# Reading an antibody interface on an SRPBCC family protein

The surface that this antibody Fv covered on its target, an SRPBCC family protein from Mycobacteriales, comprised a helix near the N-terminus, the end of the C-terminal helix with its tail, and several neighbouring loops. It was rich in charged side chains and exposed backbone. All structures and binding outcomes here were computed, and none was measured.

Target sequence: MCAMSLGYVPVTVESTCRTSAATAMEVIAPIDLPTIFTGMGPLPAVREVRDQSGPWDTAGNTRTVVLSDGSTAREELTGYTRARHFSYELTEFTGTMRRLVAKVDGEWTFTPAGRNSLVRWTYSFFPHPGRTRLVRYIVAPLWRRYATATLARAIREAEQATV

Starting design: VH: QVQLVQSGAEVKKPGSSVKVSCKASGGTVTYNATHWVRQAPGQGLEWMGGIDLSDGETDYNQRFKGRVTITADESTSTAYMELSSLRSEDTAVYYCARRASEEDEDEDVNYWGQGTLVTVSS VL: DIVMTQTPLSLSVTPGQPASISCRSSQSVTNNNGLSYLHWYLQKPGQSPQLLIYFASRRASGVPDRFSGSGSGTDFTLKISRVEAEDVGVYYCMQALRGTRTFGQGTKLEIK

The two are predicted to dock like this:
Amino acid sequence: MCAMSLGYVPVTVESTCRTSAATAMEVIAPIDLPTIFTGMGPLPAVREVRDQSGPWDTAGNTRTVVLSDGSTAREELTGYTRARHFSYELTEFTGTMRRLVAKVDGEWTFTPAGRNSLVRWTYSFFPHPGRTRLVRYIVAPLWRRYATATLARAIREAEQATV
Amino acid sequence: QVQLVQSGAEVKKPGSSVKVSCKASGGTVTYNATHWVRQAPGQGLEWMGGIDLSDGETDYNQRFKGRVTITADESTSTAYMELSSLRSEDTAVYYCARRASEEDEDEDVNYWGQGTLVTVSS
Amino acid sequence: DIVMTQTPLSLSVTPGQPASISCRSSQSVTNNNGLSYLHWYLQKPGQSPQLLIYFASRRASGVPDRFSGSGSGTDFTLKISRVEAEDVGVYYCMQALRGTRTFGQGTKLEIK
């Protein structure tokens, strides 16, 4: 079996957070998305979240993410393990993303590293047939830059949450 | 054991400036953000500002904006707070604080300096 | 600026009895996902402040489980299930939702 032929495009970014893994996740999982997704070039900001069904610490909860270009996606929290991991799925894209991908799977992991933690975020695009090269060679590199900046904002929030 | 050690007490005249230092010692310390909090005699705590060493970004309490300057030196693990145009009302103990976690713990801890008494008198 | 109001400002407790301290903010300090940027500190006599509770309900490292925090939005409570002599001092709540941090006035806890 060849994993490179599976037709999905993962983008992973990671950085050190100067908090415990538990604190990093406690801040990052329920973070207000507009505060960290501020837009980059053609990639839109998050404007707001609508219709959140419950706390973002319980798998199965859903919400609608509204982007600055007016497009939306549906997000479902698919996994949550305190101080270690959470995962989600984005579906029902509108706008340009609807034509490019069927879904996105996201995963955040939090790993102790001495007095710090390593925060890793993997964002996996699942392109429609015929769209994989566009997503892999155009969208994913742009997303990597945006995700790197977004991760830095999330980590800063965690590091500055108390005095 | 990690400690934050602040510079010693100072006596200043109105209109002058004071610069207080805060240095980490006694173990491995992840130095990221340092906040400054003051306490006038018999009074409560008042946040003055902070600095994020990762990018040098500062935040100041608007009450002190223009009079307080917060800086840091990563190579020495030292943060500084300078307060200018001192008044008698600035007589207080000045604390620095940093956030960290213990190795393999799920909860965080703050480290606070011992405090620096600044007395402003004519 | 968000104003933090503590009640009571002073209390006197018989050892072994519970204590409860209220903190009210002028604006919500809870984000859209239910995370409250509300923290509690204790300053023991002659000492620097120490963190007790962060995010309204999380105990800091080394804090005994007789301390608990609760609340959301604008109303928060710190409870001590059984007060001990070492618990004397001044308790402060502090909000950190925005770039400016604001402490409550403090609540002095004394032993009867």
């Amino acid at each position: 079996m060849c994993a490179m032929s599976l037709g999905y495009v993962p983008v992973t970014v990671e950085s050190t957070c100067r908090t415990s893994a538990a604190t990093a996740m406690e801040v990052i999982a329920p973070i207000d998305l507009p505060t960290i997704f501020t837009g980059m070039g053609p990639l839109p900001a998050v404007r707001e979240v609508r219709d959140q069904s419950g706390p973002w610490d319980t798998a199965g909860n859903t919400r609608t993410v509204v982007l600055s270009d007016g497009s939306t996606a549906r997000e479902e929290l698919t996994g949550y393990t305190r101080a270690r991991h959470f995962s989600y799925e984005l579906t029902e894209f509108t706008g340009t993303m609807r034509r490019l991908v069927a879904k996105v799977d996201g995963e955040w992991t939090f790993t102790p590293a001495g007095r710090n933690s390593l925060v890793r975020w993997t964002y996996s695009f699942f392109p429609h047939p015929g769209r994989t090269r566009l997503v892999r060679y155009i969208v994913a590199p742009l997303w990597r830059r945006y995700a790197t900046a977004t991760l830095a904002r999330a980590i800063r929030e965690a590091e500055q949450a108390t005095v | 054991q990690v400690q934050l050690v602040q510079s010693g007490a100072e006596v200043k005249k109105p209109g002058s400036s004071v610069k207080v230092s805060c240095k980490a010692s006694g173990g491995t310390v992840t130095y990221n953000a340092t906040h400054w909090v003051r306490q006038a005699p018999g009074q409560g705590l008042e946040w003055m500002g902070g600095i994020d060493l990762s990018d040098g970004e500062t935040d100041y309490n608007q009450r002190f904006k223009g009079r307080v300057t917060i800086t840091a030196d990563e190579s020495t693990s030292t943060a500084y707070m300078e307060l200018s145009s001192l008044r008698s009302e600035d007589t207080a103990v000045y604390y620095c604080a940093r956030r960290a976690s213990e190795e393999d713990e799920d909860e965080d801890v703050n480290y606070w300096g011992q405090g620096t008494l600044v007395t402003v008198s004519s | 600026d968000i104003v933090m109001t503590q009640t009571p400002l002073s209390l006197s407790v018989t050892p072994g009895q519970p204590a409860s301290i209220s903190c009210r903010s002028s604006q919500s300090v809870t984000n859209n996902n239910g995370l409250s940027y509300l923290h509690w500190y204790l300053q023991k006599p002659g000492q620097s402040p120490q963190l007790l509770i962060y995010f309204a309900s999380r105990r800091a490292s080394g804090v005994p489980d007789r301390f608990s925090g609760s609340g959301s939005g604008t109303d928060f409570t710190l409870k001590i299930s059984r007060v001990e002599a070492e618990d004397v001092g001044v308790y402060y709540c502090m909000q950190a939702l925005r770039g400016t941090r604001t402490f409550g006035q403090g609540t002095k806890l004394e032993i009867k």

Binder residues are labelled heavy or light and numbered sequentially along each chain; unlabelled residues belong to the target. Each trial was compared with the current lead, initially the starting design.

## Trial 1: light Y54H/F55Y

Light Y54, in the framework, rested against T162, and light F55, in CDR-L2, against V27 and A161. From what the model said, Y54H/F55Y likely diminished binding, and it was dropped.

Light Y55 kept both contacts and added E26, but light H54 only grazed T162. Looser packing or added polarity beside nonpolar residues could explain the loss.

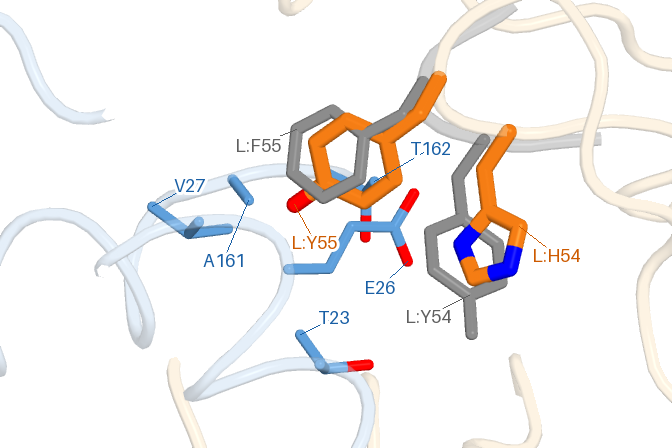
Light Y54H/F55Y near target V27, A161 and T162, with old side chains gray, new ones orange and target residues blue. These views use one predicted model apiece and draw its polar contacts as dashes; the text counts only contacts that most of the models share.

## Trial 2: heavy R99N and light N31T

Heavy R99, in CDR-H3, hydrogen-bonded to T23 and the A158 backbone. Light N31, in CDR-L1, bonded to the P30 backbone and lay against D32. Taken as a whole, the variant was predicted to bind far less tightly than the current lead, which stayed.

The binder could not be placed reliably on the target. Both side chains became shorter and may have fallen out of reach of their partners.

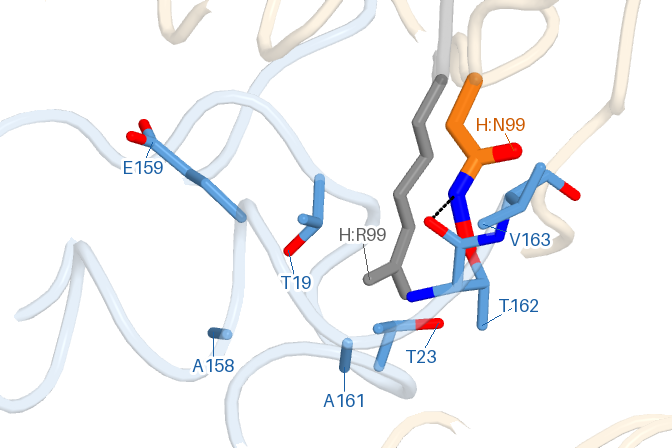
Heavy R99N with target T23, A158 and T162.

## Trial 3: heavy D104Y

Heavy D104, in CDR-H3, only brushed G114. What D104Y did, basically, was reduce predicted binding, so aspartate remained.

Heavy Y104 gained a hydrogen bond between its backbone and that of G114, so the contacts did not explain the decline.

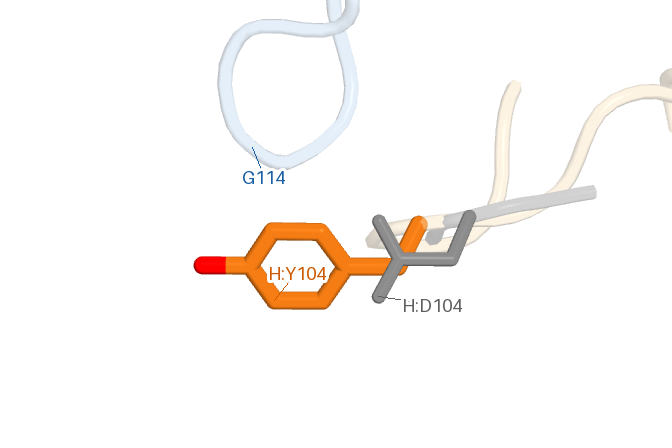
Heavy D104Y beside target G114.

## Trial 4: light N33G

Light N33, in CDR-L1, sat against P30 and hydrogen-bonded to Q52, R63 and the backbones of P30 and I31. According to the model, N33G likely enhanced binding, and this variant became the current lead.

Light G33 used its backbone to bond with Q52 and the W56 backbone, and the light N32 backbone also reached Q52. Heavy E107 gained a salt bridge to R82, while heavy D52 lost its bridge to R156. Small and flexible, glycine probably let the loop settle closer to the target.

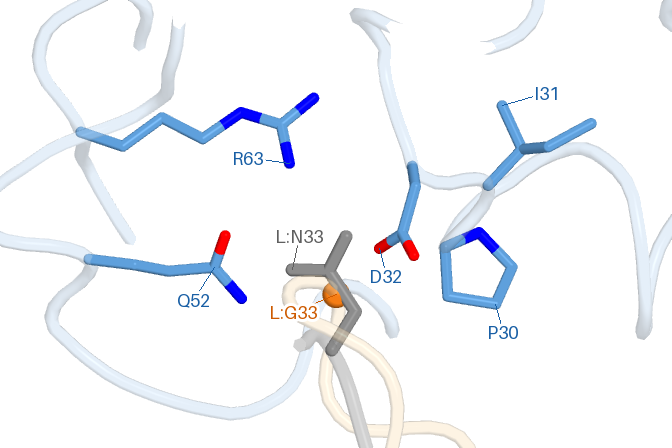
Light N33G among target P30, I31, Q52 and R63.

## Trial 5: heavy H35S and light G33R

Heavy H35, in CDR-H1, touched and hydrogen-bonded to T162, while the light G33 backbone held Q52 and W56. With H35S/G33R, the design was expected to bind far less tightly, and neither replacement was kept.

No dependable model of the complex emerged. Arginine may have crowded the loop, although the serine could also have contributed.

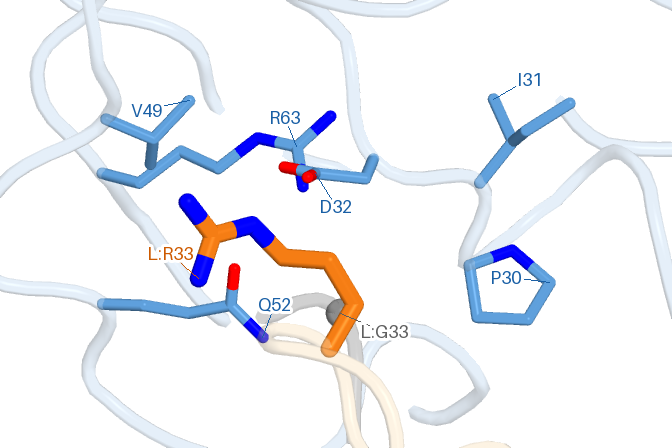
Light G33R with target P30, V49, Q52 and R63.

## Trial 6: light N32T

Light N32, in CDR-L1, leaned on D32 and bonded through its backbone to D32 and Q52. In essence, N32T left predicted binding as it was, and the current lead stood.

Light T32 added a side-chain hydrogen bond to D32 but lost the backbone bond to Q52, plausibly an even trade.

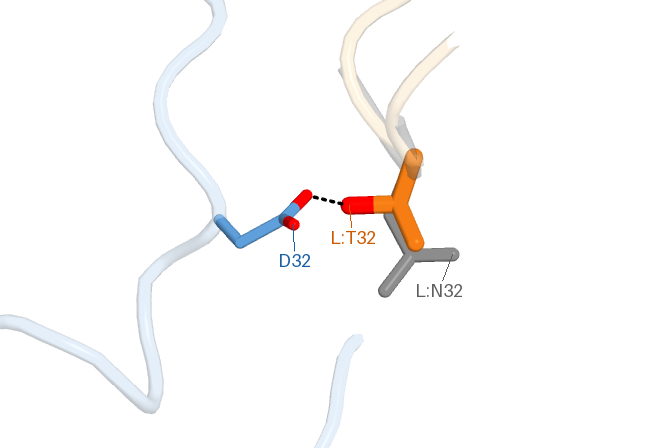
Light N32T beside target D32.

## Trial 7: heavy H35Q and light G33Q

Glutamine replaced both heavy H35, which bonded to T162, and light G33, which bonded to Q52 and W56. The model indicated that the pair likely diminished binding greatly, and it was discarded.

Heavy Q35 lay against V163 instead. Light Q33 bonded to D32, Q52 and R63, but its backbone link to W56 vanished, as did that of light N32 to Q52. This resembled the starting asparagine's arrangement, suggesting that a side chain here hindered close backbone pairing, though neither replacement was isolated.

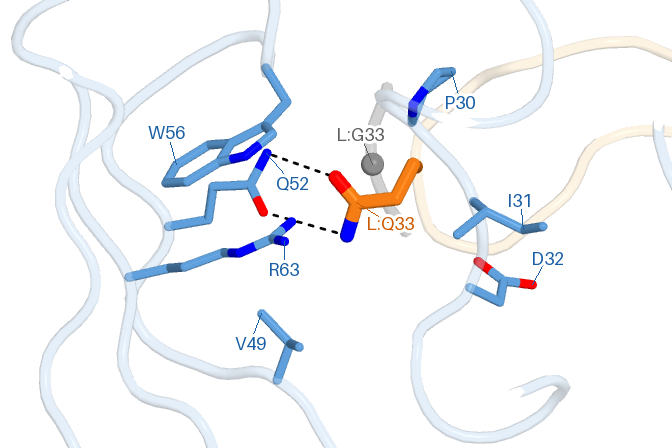
Light G33Q among target P30, Q52, W56 and R63.

## Trial 8: light N31R/G33A

Light N31 engaged the P30 backbone and D32, and light G33 engaged Q52 and W56. The N31R/G33A variant was computed to bind far less tightly than the current lead and was set aside.

Its position on the target was too uncertain to interpret. Both replacements added bulk to a loop that may have had little room.

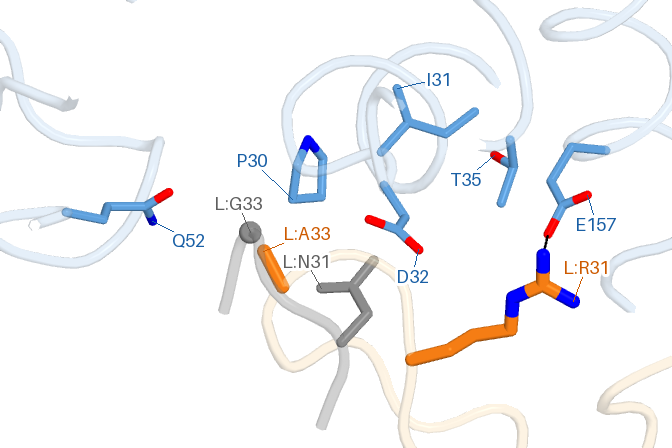
Light N31R/G33A with target P30, D32 and Q52.

## Trial 9: heavy D104G

In the current lead, heavy D104 bonded to the G114 backbone through both its backbone and its side chain. D104G basically left modelled binding unchanged and was not adopted.

Heavy G104 scarcely reached G114, while heavy D52 gained a hydrogen bond to Q160. Read alongside trial 3, this suggested that bonding to G114 counted for little.

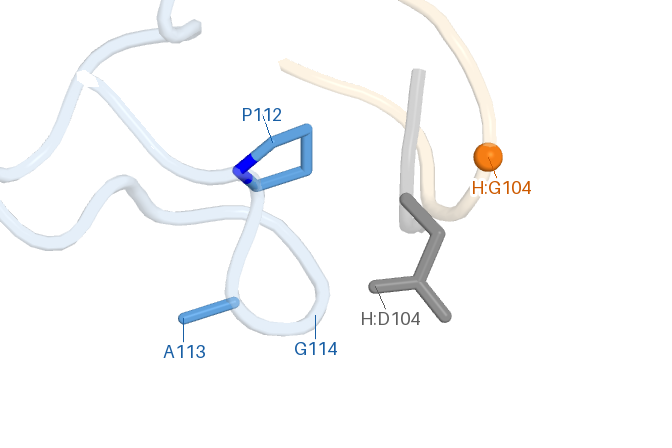
Heavy D104G near target P112, A113 and G114.

## Trial 10: heavy Y31F/N32S

In CDR-H1, heavy Y31 rested on R18, which heavy N32 only skimmed. From what the model said, Y31F/N32S likely enhanced binding, and both replacements entered the current lead.

The heavy F31 backbone bonded to R18, and heavy S32 fitted against R18 and E159. Heavy S54 gained a hydrogen bond to E159 and heavy E74 a salt bridge to R18, though heavy E107 lost R82. The smaller side chains may together have seated the heavy chain better around R18.

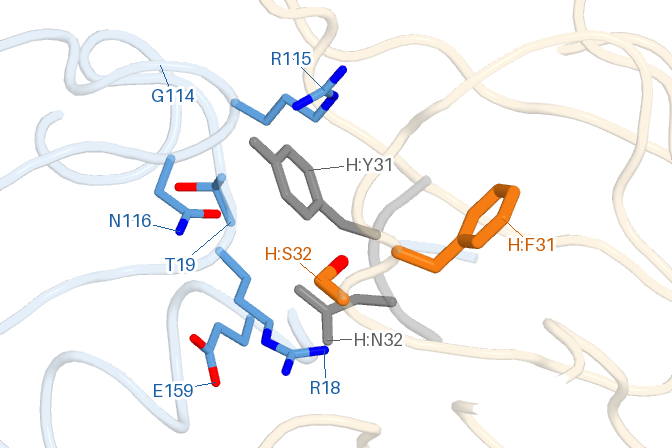
Heavy Y31F/N32S near target R18, R115 and E159.

## Trial 11: heavy R99L and light N31T

Heavy R99 now bonded to T162 and the backbones of A158 and E159, and light N31 still held P30 and D32. The R99L/N31T variant was predicted to bind much less tightly, so the current lead remained.

Light T31 preserved the asparagine's contacts, whereas heavy L99 made only glancing contact, and heavy N110 lost its bond to V163. A leucine side chain cannot donate hydrogen bonds to the carbonyls at a helix end. Losing arginine was thus a plausible cause, but light N31T accompanied it both here and in trial 2.

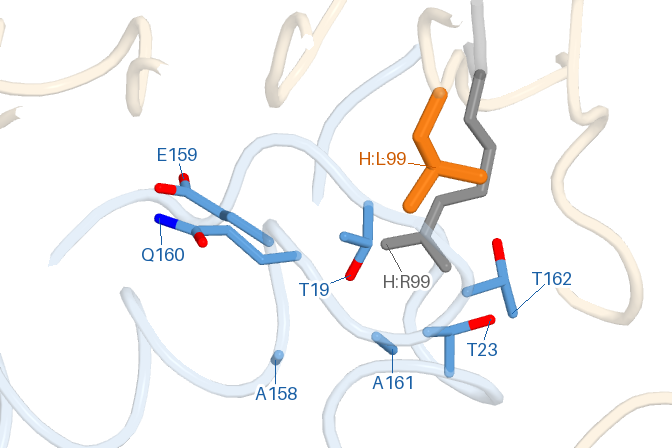
Heavy R99L near target A158, E159 and T162.

## Trial 12: heavy H35E/S101V

Heavy H35 bonded to the T162 backbone and touched V163. Heavy S101, in CDR-H3, lay against T19 and S20 and bonded to the R115 backbone. What H35E/S101V did was leave expected binding about where it was, and it was not carried forward.

Heavy E35 had no lasting target contact, and heavy V101 exchanged its hydrogen bond for packing against R115. Either the lost bonds mattered little or new contacts offset them.

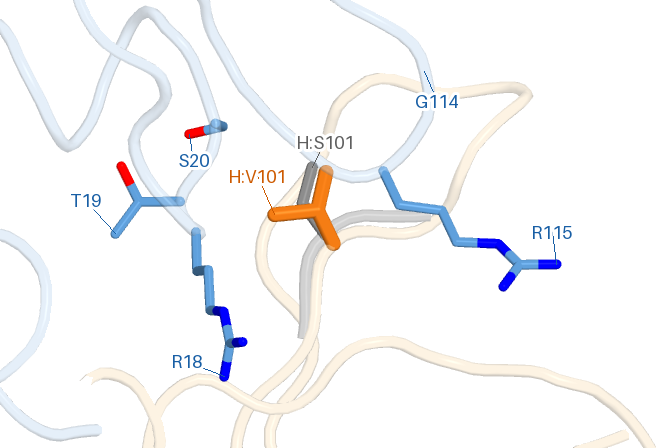
Heavy S101V beside target T19, S20 and R115.

## Trial 13: heavy L53P and light L35V

Heavy L53, in CDR-H2, hardly met R18, while light L35, in CDR-L1, spanned E26, V27 and P30. By the model's account, L53P/L35V likely diminished binding sharply, and both leucines stayed.

Light V35 reached only P30, heavy P53 made no consistent contact, and heavy S32 and S54 lost R18 and E159 respectively. Valine may have been too short, proline may have distorted its loop, or both.

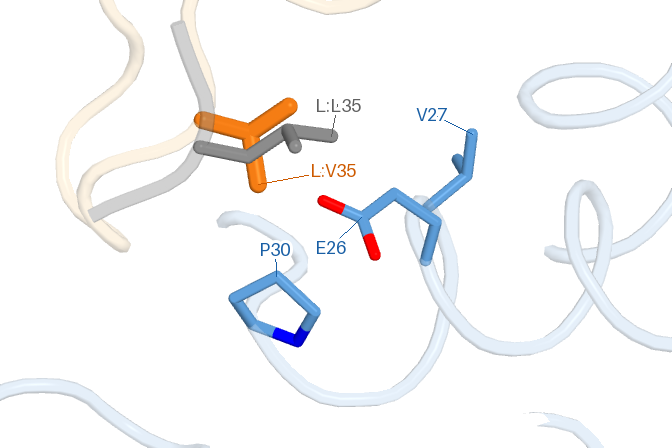
Light L35V near target E26, V27 and P30.

## Trial 14: heavy N110T and light N32T

Heavy N110, in CDR-H3, bonded to the V163 backbone, and light N32 engaged D32 and Q52. Taken together, N110T/N32T was predicted to bind more tightly than the current lead, and it took that place.

Heavy T110 nestled against V163, and light T32 added a side-chain bond to D32 while keeping Q52. Heavy D106 gained a salt bridge to R84, although heavy R99 lost its bonds to A158 and T162. Light N32T alone had been neutral, hinting that the heavy threonine's methyl group suited the valine, but that test used an earlier lead.

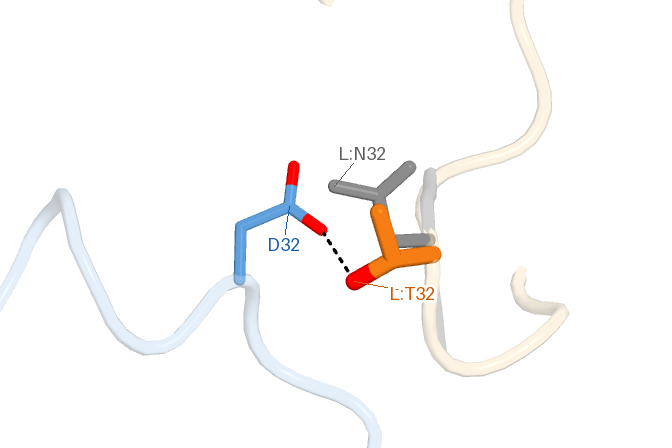
Light N32T next to target D32.

## What this target wants from a binder

The best design carried heavy Y31F/N32S/N110T and light N32T/N33G, and was predicted to bind far better than the start.

Final design: VH: QVQLVQSGAEVKKPGSSVKVSCKASGGTVTFSATHWVRQAPGQGLEWMGGIDLSDGETDYNQRFKGRVTITADESTSTAYMELSSLRSEDTAVYYCARRASEEDEDEDVTYWGQGTLVTVSS VL: DIVMTQTPLSLSVTPGQPASISCRSSQSVTNTGGLSYLHWYLQKPGQSPQLLIYFASRRASGVPDRFSGSGSGTDFTLKISRVEAEDVGVYYCMQALRGTRTFGQGTKLEIK

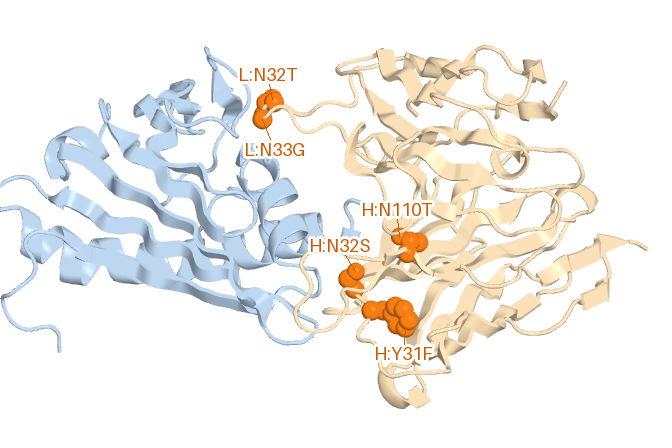
The whole final complex, with the target pale blue, the binder pale orange and side chains that differ from the start as orange spheres.

The predictions favored a compact CDR-L1 against target P30, D32, Q52 and W56, with glycine at light 33, asparagine at light 31, and threonine or asparagine at light 32. Beside it, they favored keeping the large nonpolar light L35 and F55 over target E26 and V27.

On the heavy chain, they favored phenylalanine at 31 paired with a small serine at 32 near target R18 and E159, along with arginine at 99 and threonine at 110 by the target's tail. Heavy 104 tolerated glycine but not tyrosine, and heavy H35E/S101V was tolerated as a pair.

The predictions argued against a side chain at light 33, shorter residues at heavy 99 or light 35, proline at heavy 53, and light Y54H/F55Y. Most of these warnings came from paired replacements, so they apply most firmly to the combinations tried.